# Antibody Fv mutants against a PqqD family chaperone

Target, PqqD family peptide modification chaperone from *Paenibacillus macerans* (possibly one domain of it): MSNICKKIKSPCHKVQDDLYLVLSPVGNMVALNESLYFIWDNCNGRKSSHDMAVKLYDLCTNKHEININQMESDIDDAIVSLLEDQLIVRV

Starting design, an antibody Fv with each chain numbered sequentially: VH: QVHLQQSGAELLRPGTSVKMSCKASGYVLVFDKIGWTKQRPGHGLEWIGDIRLDDGKTNYNEKFKGKATLTADKSSSTAYMQFSSLTSEDSAIYYCARWPIGGGRTYNFSYWGQGTSVTVSS VL: DIILTQDELSNPVTSGESVSISCRSSKSLLHKLGVSLLNWFLQRPGQSPQLLIYLASNRASGVSDRFSGSGSGTDFTLEISRVKAEDVGVYYCQQIFEYPLTFGGGTKLEIK

Modelled complex:
Amino acid sequence: MSNICKKIKSPCHKVQDDLYLVLSPVGNMVALNESLYFIWDNCNGRKSSHDMAVKLYDLCTNKHEININQMESDIDDAIVSLLEDQLIVRV
Amino acid sequence: QVHLQQSGAELLRPGTSVKMSCKASGYVLVFDKIGWTKQRPGHGLEWIGDIRLDDGKTNYNEKFKGKATLTADKSSSTAYMQFSSLTSEDSAIYYCARWPIGGGRTYNFSYWGQGTSVTVSS
Amino acid sequence: DIILTQDELSNPVTSGESVSISCRSSKSLLHKLGVSLLNWFLQRPGQSPQLLIYLASNRASGVSDRFSGSGSGTDFTLEISRVKAEDVGVYYCQQIFEYPLTFGGGTKLEIK
């Protein structure tokens, strides 16, 4: 099952390295690390979890040690978290 | 998941230097930082500095400038910390950690290495 | 440098009771977006530190709901309900508001 999602346009500020604050539509301030921010920002209504895994893989310094299927699974978990925080919607 | 594996314990003489390592495994991303802390009995935790694995950019606590040198080997995903001119004050456990330690529910929670014990003897 | 002050617990705590651990900052840690840039760690005997609470009040993944953080600006509290033997260790607060990053001196929790 593909997790195609679109980010909700929300105010976002990078506060520190590896720390972003996003104001959700319901008024909650949600903290994202760099990886979650990357996933949230790449939810454009067209990218699957696999498409995002390919992009995230290109950002790894240790490609030879990475299981891309595990990365895709972790992105699915991240999408669940972003849905629960109301930062993205399924399309 | 990131796992941080640190090099083994060191017993050293005053006036020498030591280089310890911190190897990261799992998703090591171009923007990841490895931070270093010092822990002596009775002194709690002290932040030494951090290094970005991709480009080797460092930040140092001024207290440790000139004492500590942080380097990185991108291809092996390993950060290094070298201490010079060792004294008994340098006897401590040294931790590496993914830094800064931020929040999210599924990724990039605080990951600390197991620590490297350094003992400087007379 | 920002100084974080943690009070000591005078006596060991009775298992099953609640305990509060304080952290006071020499400078406000409140970001203009309304979050306080303070973390809490537990270091159990013989172990590396473990993140418990980030940004004053958010529990890290896998951390028991017996732990809660509160406070803002300069005064912060970690609450531990129904204290268990596994909670024994030293609790540290840490600020990430500005470099150099600093830790509190630690608060040792012991069970009688």
């Amino acid at each position: 099952m593909s997790n195609i999602c679109k980010k909700i346009k929300s105010p976002c500020h990078k506060v520190q390295d590896d720390l972003y604050l996003v104001l959700s539509p319901v008024g909650n301030m949600v903290a994202l690390n760099e990886s979650l921010y990357f996933i949230w920002d790449n939810c454009n209504g067209r990218k699957s979890s696999h498409d995002m895994a390919v992009k995230l893989y290109d950002l790894c310094t240790n490609k030879h040690e990475i299981n891309i299927n595990q990365m895709e699974s972790d992105i699915d978990d991240a999408i669940v978290s972003l849905l629960e925080d109301q930062l993205i919607v399924r399309v | 998941q990131v796992h941080l594996q640190q090099s083994g314990a060191e017993l050293l003489r005053p006036g020498t230097s030591v280089k310890m390592s911190c190897k990261a495994s799992g998703y090591v991303l171009v923007f990841d930082k490895i931070g270093w802390t010092k822990q002596r009995p009775g002194h709690g935790l002290e932040w030494i500095g951090d290094i970005r694995l991709d480009d080797g950019k460092t930040n140092y606590n001024e207290k440790f400038k000139g004492k500590a040198t942080l380097t990185a080997d991108k291809s092996s995903s390993t950060a290094y910390m070298q201490f010079s001119s060792l004294t008994s004050e340098d006897s401590a456990i040294y931790y590496c950690a993914r830094w800064p330690i931020g929040g999210g529910r599924t990724y990039n929670f605080s990951y600390w290495g197991q620590g490297t014990s350094v003992t400087v003897s007379s | 440098d920002i100084i974080l002050t943690q009070d000591e617990l005078s006596n060991p705590v009775t298992s099953g009771e609640s305990v509060s651990i304080s952290c006071r900052s020499s400078k406000s840690l409140l970001h203009k977006l309304g979050v306080s840039l303070l973390n809490w760690f537990l270091q159990r005997p013989g172990q590396s530190p473990q993140l418990l609470i980030y940004l004053a009040s958010n529990r890290a993944s896998g951390v028991s709901d017996r732990f809660s953080g509160s406070g803002s600006g300069t005064d912060f509290t970690l609450e531990i309900s129904r204290v268990k033997a596994e909670d024994v260790g030293v609790y540290y607060c840490q600020q990430i508001f500005e470099y150099p990053l600093t830790f509190g001196g630690g608060t040792k929790l012991e069970i009688k």

The structures and rankings below were all computed, and no binding was measured.

## CDR-L1 and the tip of CDR-H3

The first mutant carried light-chain V35L in CDR-L1, with the starting design as the parent. It ranked worse, and the parent was kept. Val35 lay against the target's Leu21 and Met29, two strand residues, and Leu35 still reached both. Elsewhere, light-chain Leu55 lost its contact with target Leu19. All these side chains are nonpolar, so the extra bulk of leucine may have fitted less well in a spot that already suited valine.

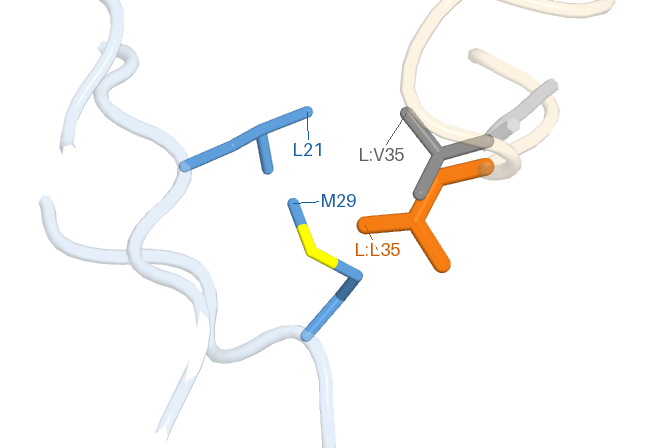
Close-up of light-chain V35L near target Leu21 and Met29, with the old side chain in gray, the new one in orange and the target's residues in blue. Here and below, any dashes link polar atoms that lie close in one sampled model; only those that persist from model to model count as bonds in the text.

The next mutant carried heavy-chain N108F, in CDR-H3. It ranked about the same as the parent, which stayed in place. Asn108 had rested on the target's Asn33, whereas Phe108 found no lasting partner. The modelled pose shifted: heavy-chain Asp54 gained a contact with target Thr61, while Lys23 lost its salt bridge with Glu65 and Thr106 its contact with Asp77. These contacts don't fully explain so even a result, though a ring without a partner would be expected to add little.

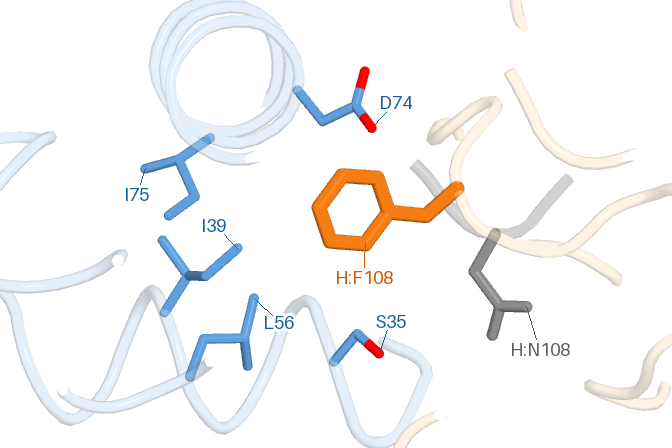
Close-up of heavy-chain N108F, with the old binder laid onto the new pose, near target Ser35, Ile39, Leu56, Asp74 and Ile75.

## CDR-H1 and CDR-H3 over the helices

Heavy-chain Y27S in CDR-H1 was then combined with G103L in CDR-H3. The pair was disfavored by the calculation, and the parent was unchanged. Tyr27 had covered the target's Ile66, Met71 and Asp74 and hydrogen-bonded to Asp74; Ser27 kept only that hydrogen bond. Gly103 had grazed Ala31 and Asn33, while Leu103 settled against Leu36. The pose moved, and the backbone hydrogen bonds of heavy-chain Val28 to Thr61 and Asn62 were lost. Serine is probably too small to cover what the tyrosine ring covered, but the two mutations were not tested apart.

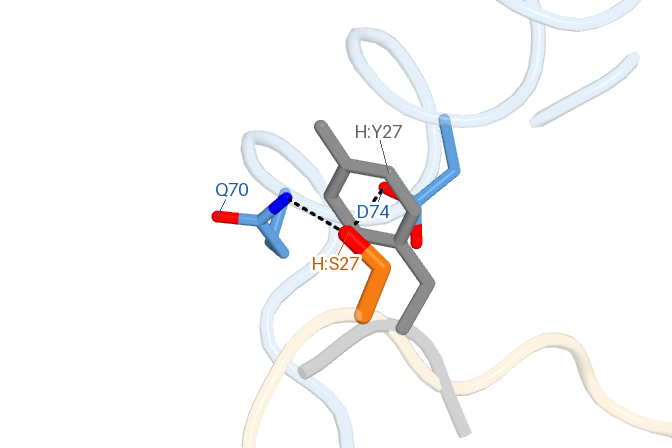
Close-up of heavy-chain Y27S, with the old binder laid onto the new pose, near target Gln70 and Asp74.

Another mutant joined heavy-chain F31Q (CDR-H1) and R105K (CDR-H3). It was predicted to weaken binding, so the parent remained. Phe31 had lain against the target's Glu34, which Gln31 only grazed. Arg105 had formed salt bridges with the helix residues Glu84 and Asp85; Lys105 came near Ser81 instead. Heavy-chain Tyr107 gained a contact with Leu36. Lysine keeps the positive charge, so charge alone was apparently not enough to hold the acidic pair.

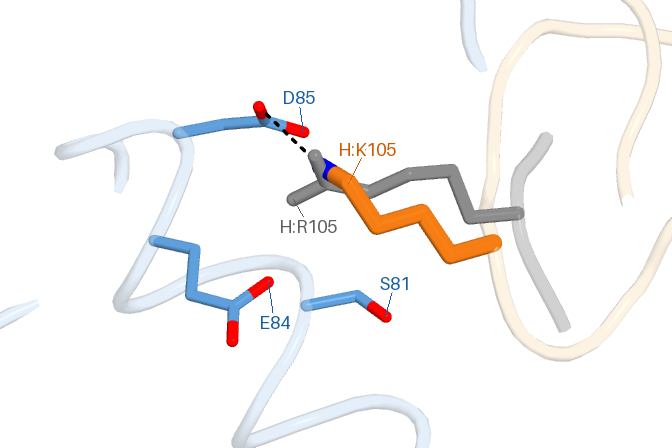
Close-up of heavy-chain R105K near target Ser81, Glu84 and Asp85.

Heavy-chain F31P was paired with light-chain Y54K, a framework position beside CDR-L2. This mutant ranked far worse than the parent, which was retained. Pro31 still touched Glu34, but Lys54 lost the slight contact that Tyr54 had made with target Ala31. Nearby, heavy-chain Leu29 came off Leu59, the backbone pairing of Val30 with Leu59 broke, and light-chain Leu55 left Leu19. Heavy-chain Asp32 also ended up near the target's Asp18, where like charges repel. Proline's rigidity may have disturbed CDR-H1, though Y54K could have contributed.

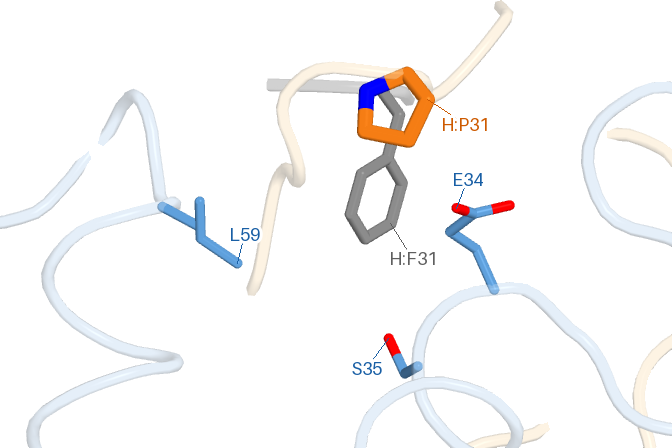
Close-up of heavy-chain F31P near target Glu34, Ser35 and Leu59.

Heavy-chain V30F and R105Y came together in the following mutant. They were predicted to destabilize the complex, and the parent stood. Phe30 kept the backbone pairing and side-chain contact with Leu59 but lost Thr61. Tyr105 gave up both salt bridges and only skimmed Ser81. Light-chain Tyr54 gained a firmer contact with Ala31, while heavy-chain Thr106 lost Asp77 and light-chain Leu55 lost Leu19. An uncharged tyrosine cannot replace arginine's attraction to Glu84 and Asp85, which probably mattered here, although V30F may share the blame.

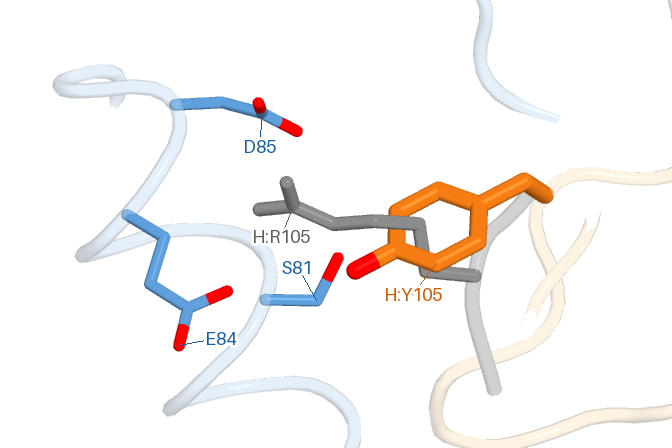
Close-up of heavy-chain R105Y near target Ser81, Glu84 and Asp85.

## CDR-H3 against the helices, with CDR-L1 alongside

Heavy-chain T106F, in CDR-H3, was made alone. It ranked better and became the new parent. Thr106 had sat against the target's Asp77; Phe106 instead covered Ile39 and Ala78, both in helices. A large, nonpolar ring likely suits this greasy surface better than a small side chain carrying a hydroxyl.

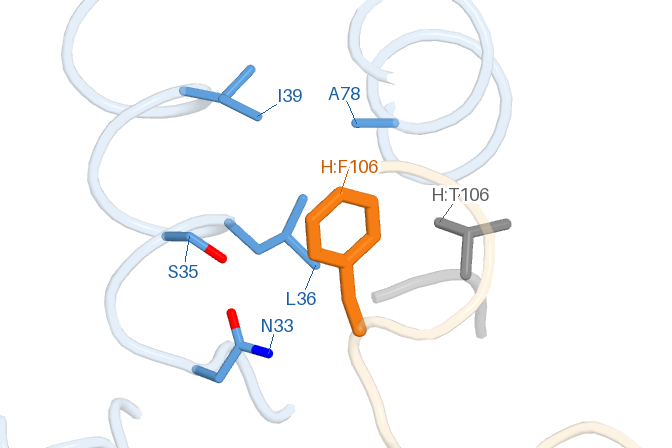
Close-up of heavy-chain T106F, with the old binder laid onto the new pose, near target Asn33, Ser35, Leu36, Ile39 and Ala78.

On this parent, one mutant combined heavy-chain G26V (CDR-H1) and I101E (CDR-H3) with light-chain Y99H (CDR-L3). The calculation ranked it worse, and the Phe106 parent was kept. Val26 preserved the backbone hydrogen bond to target Asn62, and residue 101 had no lasting partner before or after. His99 lost the light contact of Tyr99 with Gln16 and Asp17. In CDR-H1, the Tyr27 side chain lost its hydrogen bond to the backbone of Met71, and Leu29 lost Cys60. Added bulk at Gly26 may have disturbed these neighbors, but the contacts don't settle which mutation was responsible.

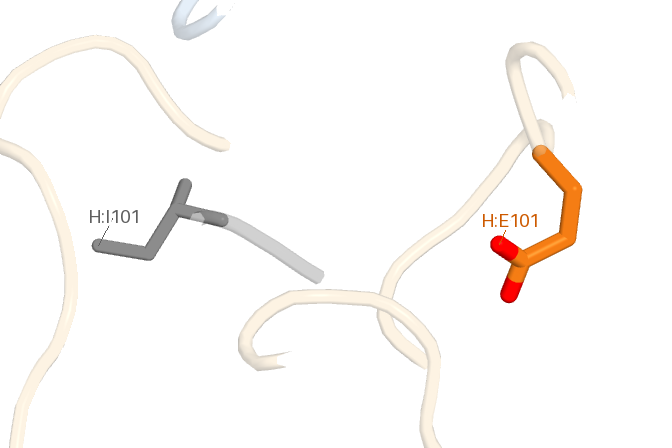
Close-up of heavy-chain I101E, with the old binder laid onto the new pose and no target residue close enough to be drawn.

Heavy-chain F106I was joined with light-chain K32F, in CDR-L1. The double mutant was predicted to bind less well than the parent, which was not replaced. Ile106 held on to Ala78 and touched Asp77, but lost Ile39. Phe32 lost the faint contact of Lys32 with His13, and heavy-chain Lys33 no longer lay along Asp17. Isoleucine is nonpolar but smaller than phenylalanine, which may be why it covered less of the greasy patch; K32F remains a possible contributor.

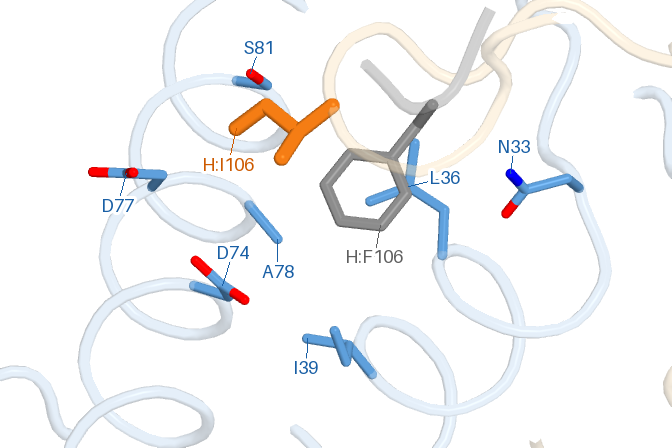
Close-up of heavy-chain F106I near target Asn33, Leu36, Ile39, Asp74, Asp77, Ala78 and Ser81.

A triple mutant brought together heavy-chain K33Y (CDR-H1), heavy-chain G102D (CDR-H3) and light-chain V35F (CDR-L1). It ranked worse, leaving the parent in place. Tyr33 replaced the salt bridge between Lys33 and the target's Asp17 with a hydrogen bond, while still lying against that residue. Position 102 had no lasting partner either way. Phe35 stayed on Leu21 but lost Met29. Losing a positive charge opposite Asp17 was probably unhelpful, though the three effects cannot be separated.

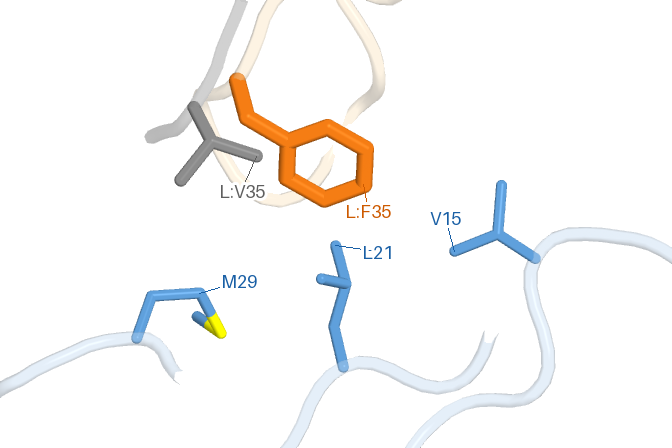
Close-up of light-chain V35F near target Val15, Leu21 and Met29.

Heavy-chain G104S and F106Y, both in CDR-H3, were tested with light-chain L33D, in CDR-L1. Together they were predicted to be badly damaging, and the parent was carried on. Tyr106 lost Ile39 and only grazed Ala78. Asp33 kept the contact of Leu33 with His13 but lost Leu21. Ser104, like Gly104, had no lasting partner, and heavy-chain Lys74 came away from Thr61. The shared theme may be polar or charged groups placed against nonpolar surface, without showing which cost most.

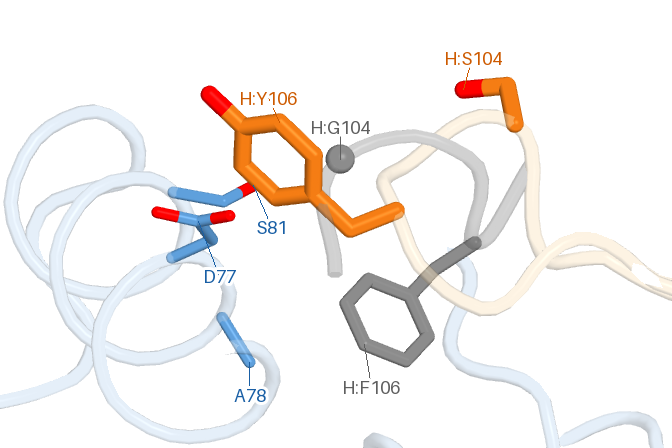
Close-up of heavy-chain F106Y and G104S, with the old binder laid onto the new pose, near target Asp77, Ala78 and Ser81.

Heavy-chain F106V was made as a single mutation. It ranked far worse, and the parent kept Phe106. Val106 moved to Leu36, Ser81 and Leu82 as the whole pose shifted. Some contacts were gained: heavy-chain Val30 with Cys60, Phe31 with Phe38, and Lys33 with Asp18. Against that, the Gly26 backbone lost its hydrogen bond to Asn62, and Tyr27 lost both Ile66 and the backbone of Met71. Valine is nonpolar but much smaller than phenylalanine, so it probably could not fill the same space.

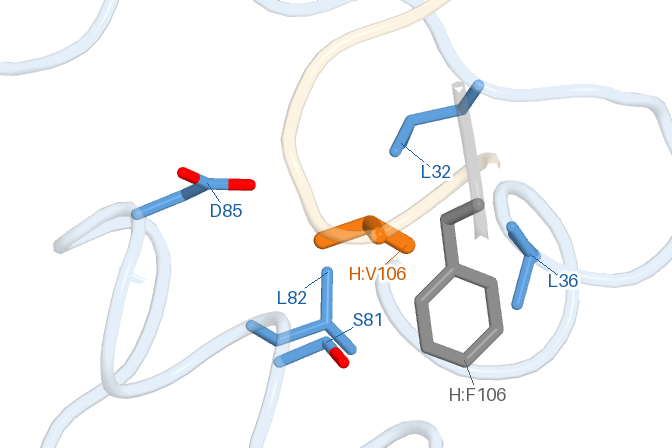
Close-up of heavy-chain F106V, with the old binder laid onto the new pose, near target Leu32, Leu36, Ser81, Leu82 and Asp85.

## CDR-H1, with CDR-L2 alongside

Heavy-chain Y27N and F31L were combined with light-chain L55G, in CDR-L2. The calculation strongly disfavored this mutant, and the parent held. Asn27 turned to Asp74 and Asp77, giving up Ile66, Met71 and the hydrogen bonds of Tyr27 to the backbones of Gln70 and Met71. Leu31 actually touched more of the target: Glu34, Ser35, Phe38 and Leu56. Gly55 had no side chain to rest on Leu19. The pose shifted, and backbone hydrogen bonds from heavy-chain Gly26 and Val28 to the 61–62 loop were lost. Small, polar asparagine probably could not cover the nonpolar patch under Tyr27, though the other mutations may also have hurt.

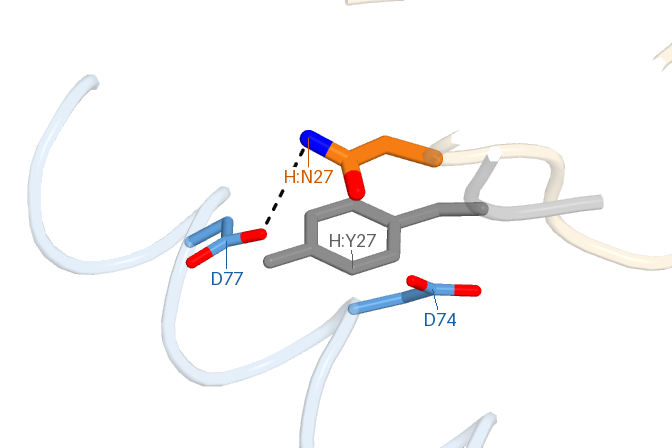
Close-up of heavy-chain Y27N, with the old binder laid onto the new pose, near target Asp74 and Asp77.

Heavy-chain L29I was tested alone. It ranked worse than the parent, which was unchanged. Leu29 had touched the target's Leu56, Leu59 and Cys60; Ile29 kept only Leu56. The two side chains are equally greasy and similar in size, so shape, not polarity, is the likelier reason.

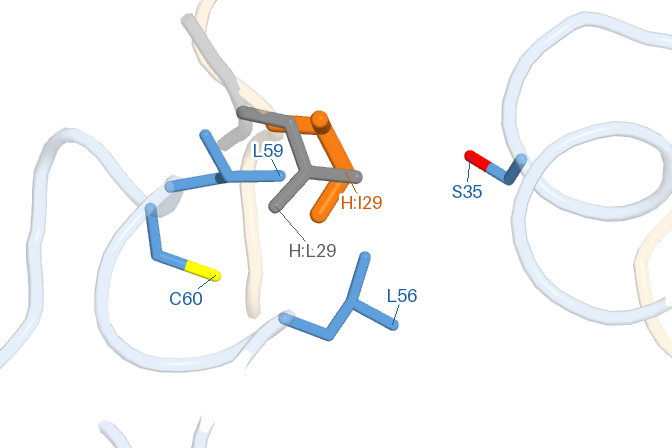
Close-up of heavy-chain L29I near target Ser35, Leu56, Leu59 and Cys60.

Heavy-chain L29Y was paired with light-chain N58K, in CDR-L2. The pair was predicted to strengthen binding and became the new parent. Tyr29 kept all three contacts of Leu29 and added Ser35. Lys58 gained a side-chain hydrogen bond to the backbone of Met29, where Asn58 had no lasting partner, and heavy-chain Arg105 gained one to Ser81. A larger ring and a longer side chain probably reached more of the target, but the gain belongs to the pair.

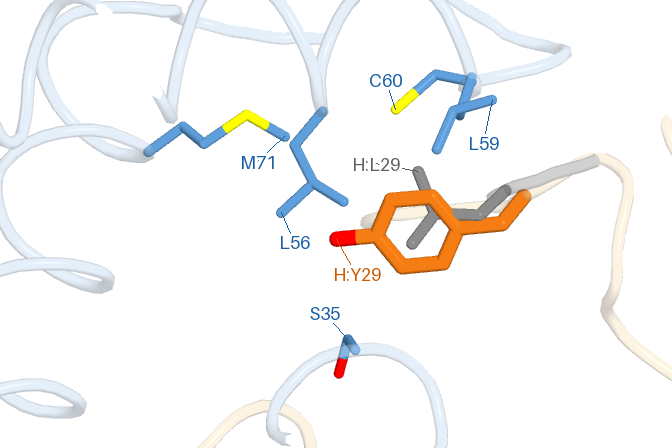
Close-up of heavy-chain L29Y near target Ser35, Leu56, Leu59, Cys60 and Met71.

Heavy-chain V28F, again in CDR-H1, was made alone. It was predicted to be severely damaging, so the Tyr29 and Lys58 parent was kept. Val28 had held the 61–62 loop through backbone hydrogen bonds to Thr61 and Asn62; Phe28 lost them all and merely skimmed Cys60, Thr61 and Asn62. Heavy-chain Tyr107 also came off Ser35. The bulky ring probably pushed the two backbones apart.

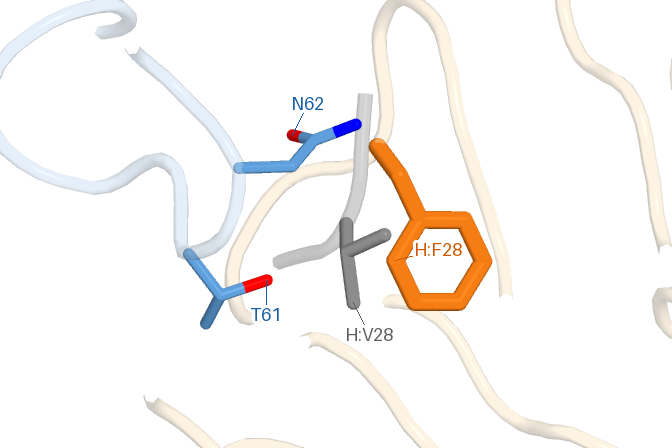
Close-up of heavy-chain V28F near target Thr61 and Asn62.

## CDR-H2, CDR-H3 and CDR-L1

Three heavy-chain mutations came next in one mutant: D54N in CDR-H2, with I101L and N108G in CDR-H3. The calculation favored it, and it became the parent. Asn54 grazed target Thr61, while Leu101 and Gly108 gave up faint contacts with Asp18 and Asn33. Heavy-chain Ser77 lost a hydrogen bond to Thr61, and Tyr107 lost Ser35. The contacts therefore don't explain the improvement. Removing the negative charge of Asp54 near an acidic target may have helped, but no mutation was isolated.

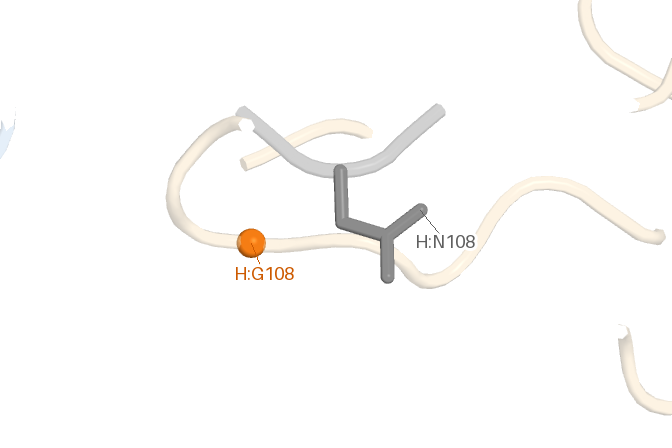
Close-up of heavy-chain N108G, with the old binder laid onto the new pose and no target residue close enough to be drawn.

Heavy-chain N54V (CDR-H2) and R98Y (CDR-H3) were then joined with light-chain L33K (CDR-L1). This mutant ranked far worse, and the parent was retained. Tyr98 lost the salt bridge between Arg98 and the target's Asp18. Lys33 kept His13 but lost Leu21, and Val54 no longer reached Thr61. Heavy-chain Phe31 also lost Ser35, and Phe106 lost Ile39. The missing positive charge opposite Asp18 is one likely cause, though not a proven one.

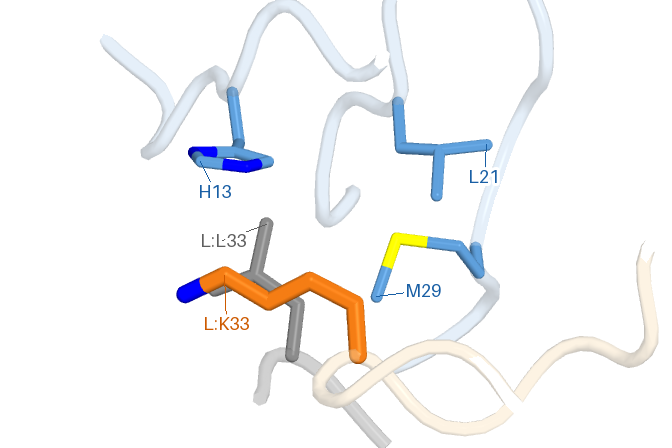
Close-up of light-chain L33K near target His13, Leu21 and Met29.

## The whole interface

The best design overall was the last parent, with heavy-chain L29Y, D54N, I101L, T106F and N108G and light-chain N58K. It ranked far better than the starting design.

Best design: VH: QVHLQQSGAELLRPGTSVKMSCKASGYVYVFDKIGWTKQRPGHGLEWIGDIRLNDGKTNYNEKFKGKATLTADKSSSTAYMQFSSLTSEDSAIYYCARWPLGGGRFYGFSYWGQGTSVTVSS VL: DIILTQDELSNPVTSGESVSISCRSSKSLLHKLGVSLLNWFLQRPGQSPQLLIYLASKRASGVSDRFSGSGSGTDFTLEISRVKAEDVGVYYCQQIFEYPLTFGGGTKLEIK

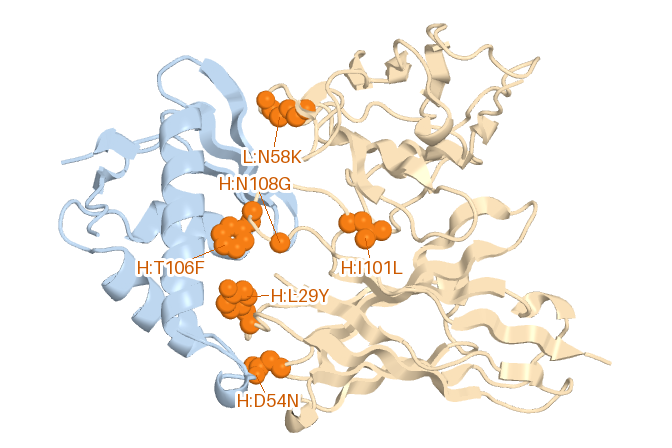
The whole final complex, with the target in pale blue, the binder in pale orange and the side chains that differ from the start as orange spheres.

## What this target wants from a binder

The predictions favored a large, nonpolar aromatic at heavy-chain 106, against Leu36, Ile39 and Ala78. Phenylalanine beat threonine and valine in single mutations; isoleucine and tyrosine appeared only in losing combinations.

In CDR-H1, they favored a compact valine at 28, whose backbone holds Thr61 and Asn62. At 29, leucine beat isoleucine, and tyrosine did well alongside light-chain N58K. Tyrosine at 27 and phenylalanine at 31 were best kept, although their replacements were always tested with other mutations.

Positive charge appeared to suit the acidic edges: Lys33 facing Asp17, Arg98 facing Asp18 and Arg105 facing Asp85. Every replacement there was part of a losing combination, including lysine at 105.

On the light chain, the strands seemed to want modest nonpolar side chains: valine at 35, which beat leucine directly, and leucine at 33 and 55, where the evidence is shared. Lys58 is promising but unproven alone, as are heavy-chain Asn54, Leu101 and Gly108.

The predictions advise against charge facing Leu21, small or polar side chains at heavy-chain 106, bulk at heavy-chain 28 and, more tentatively, proline at heavy-chain 31.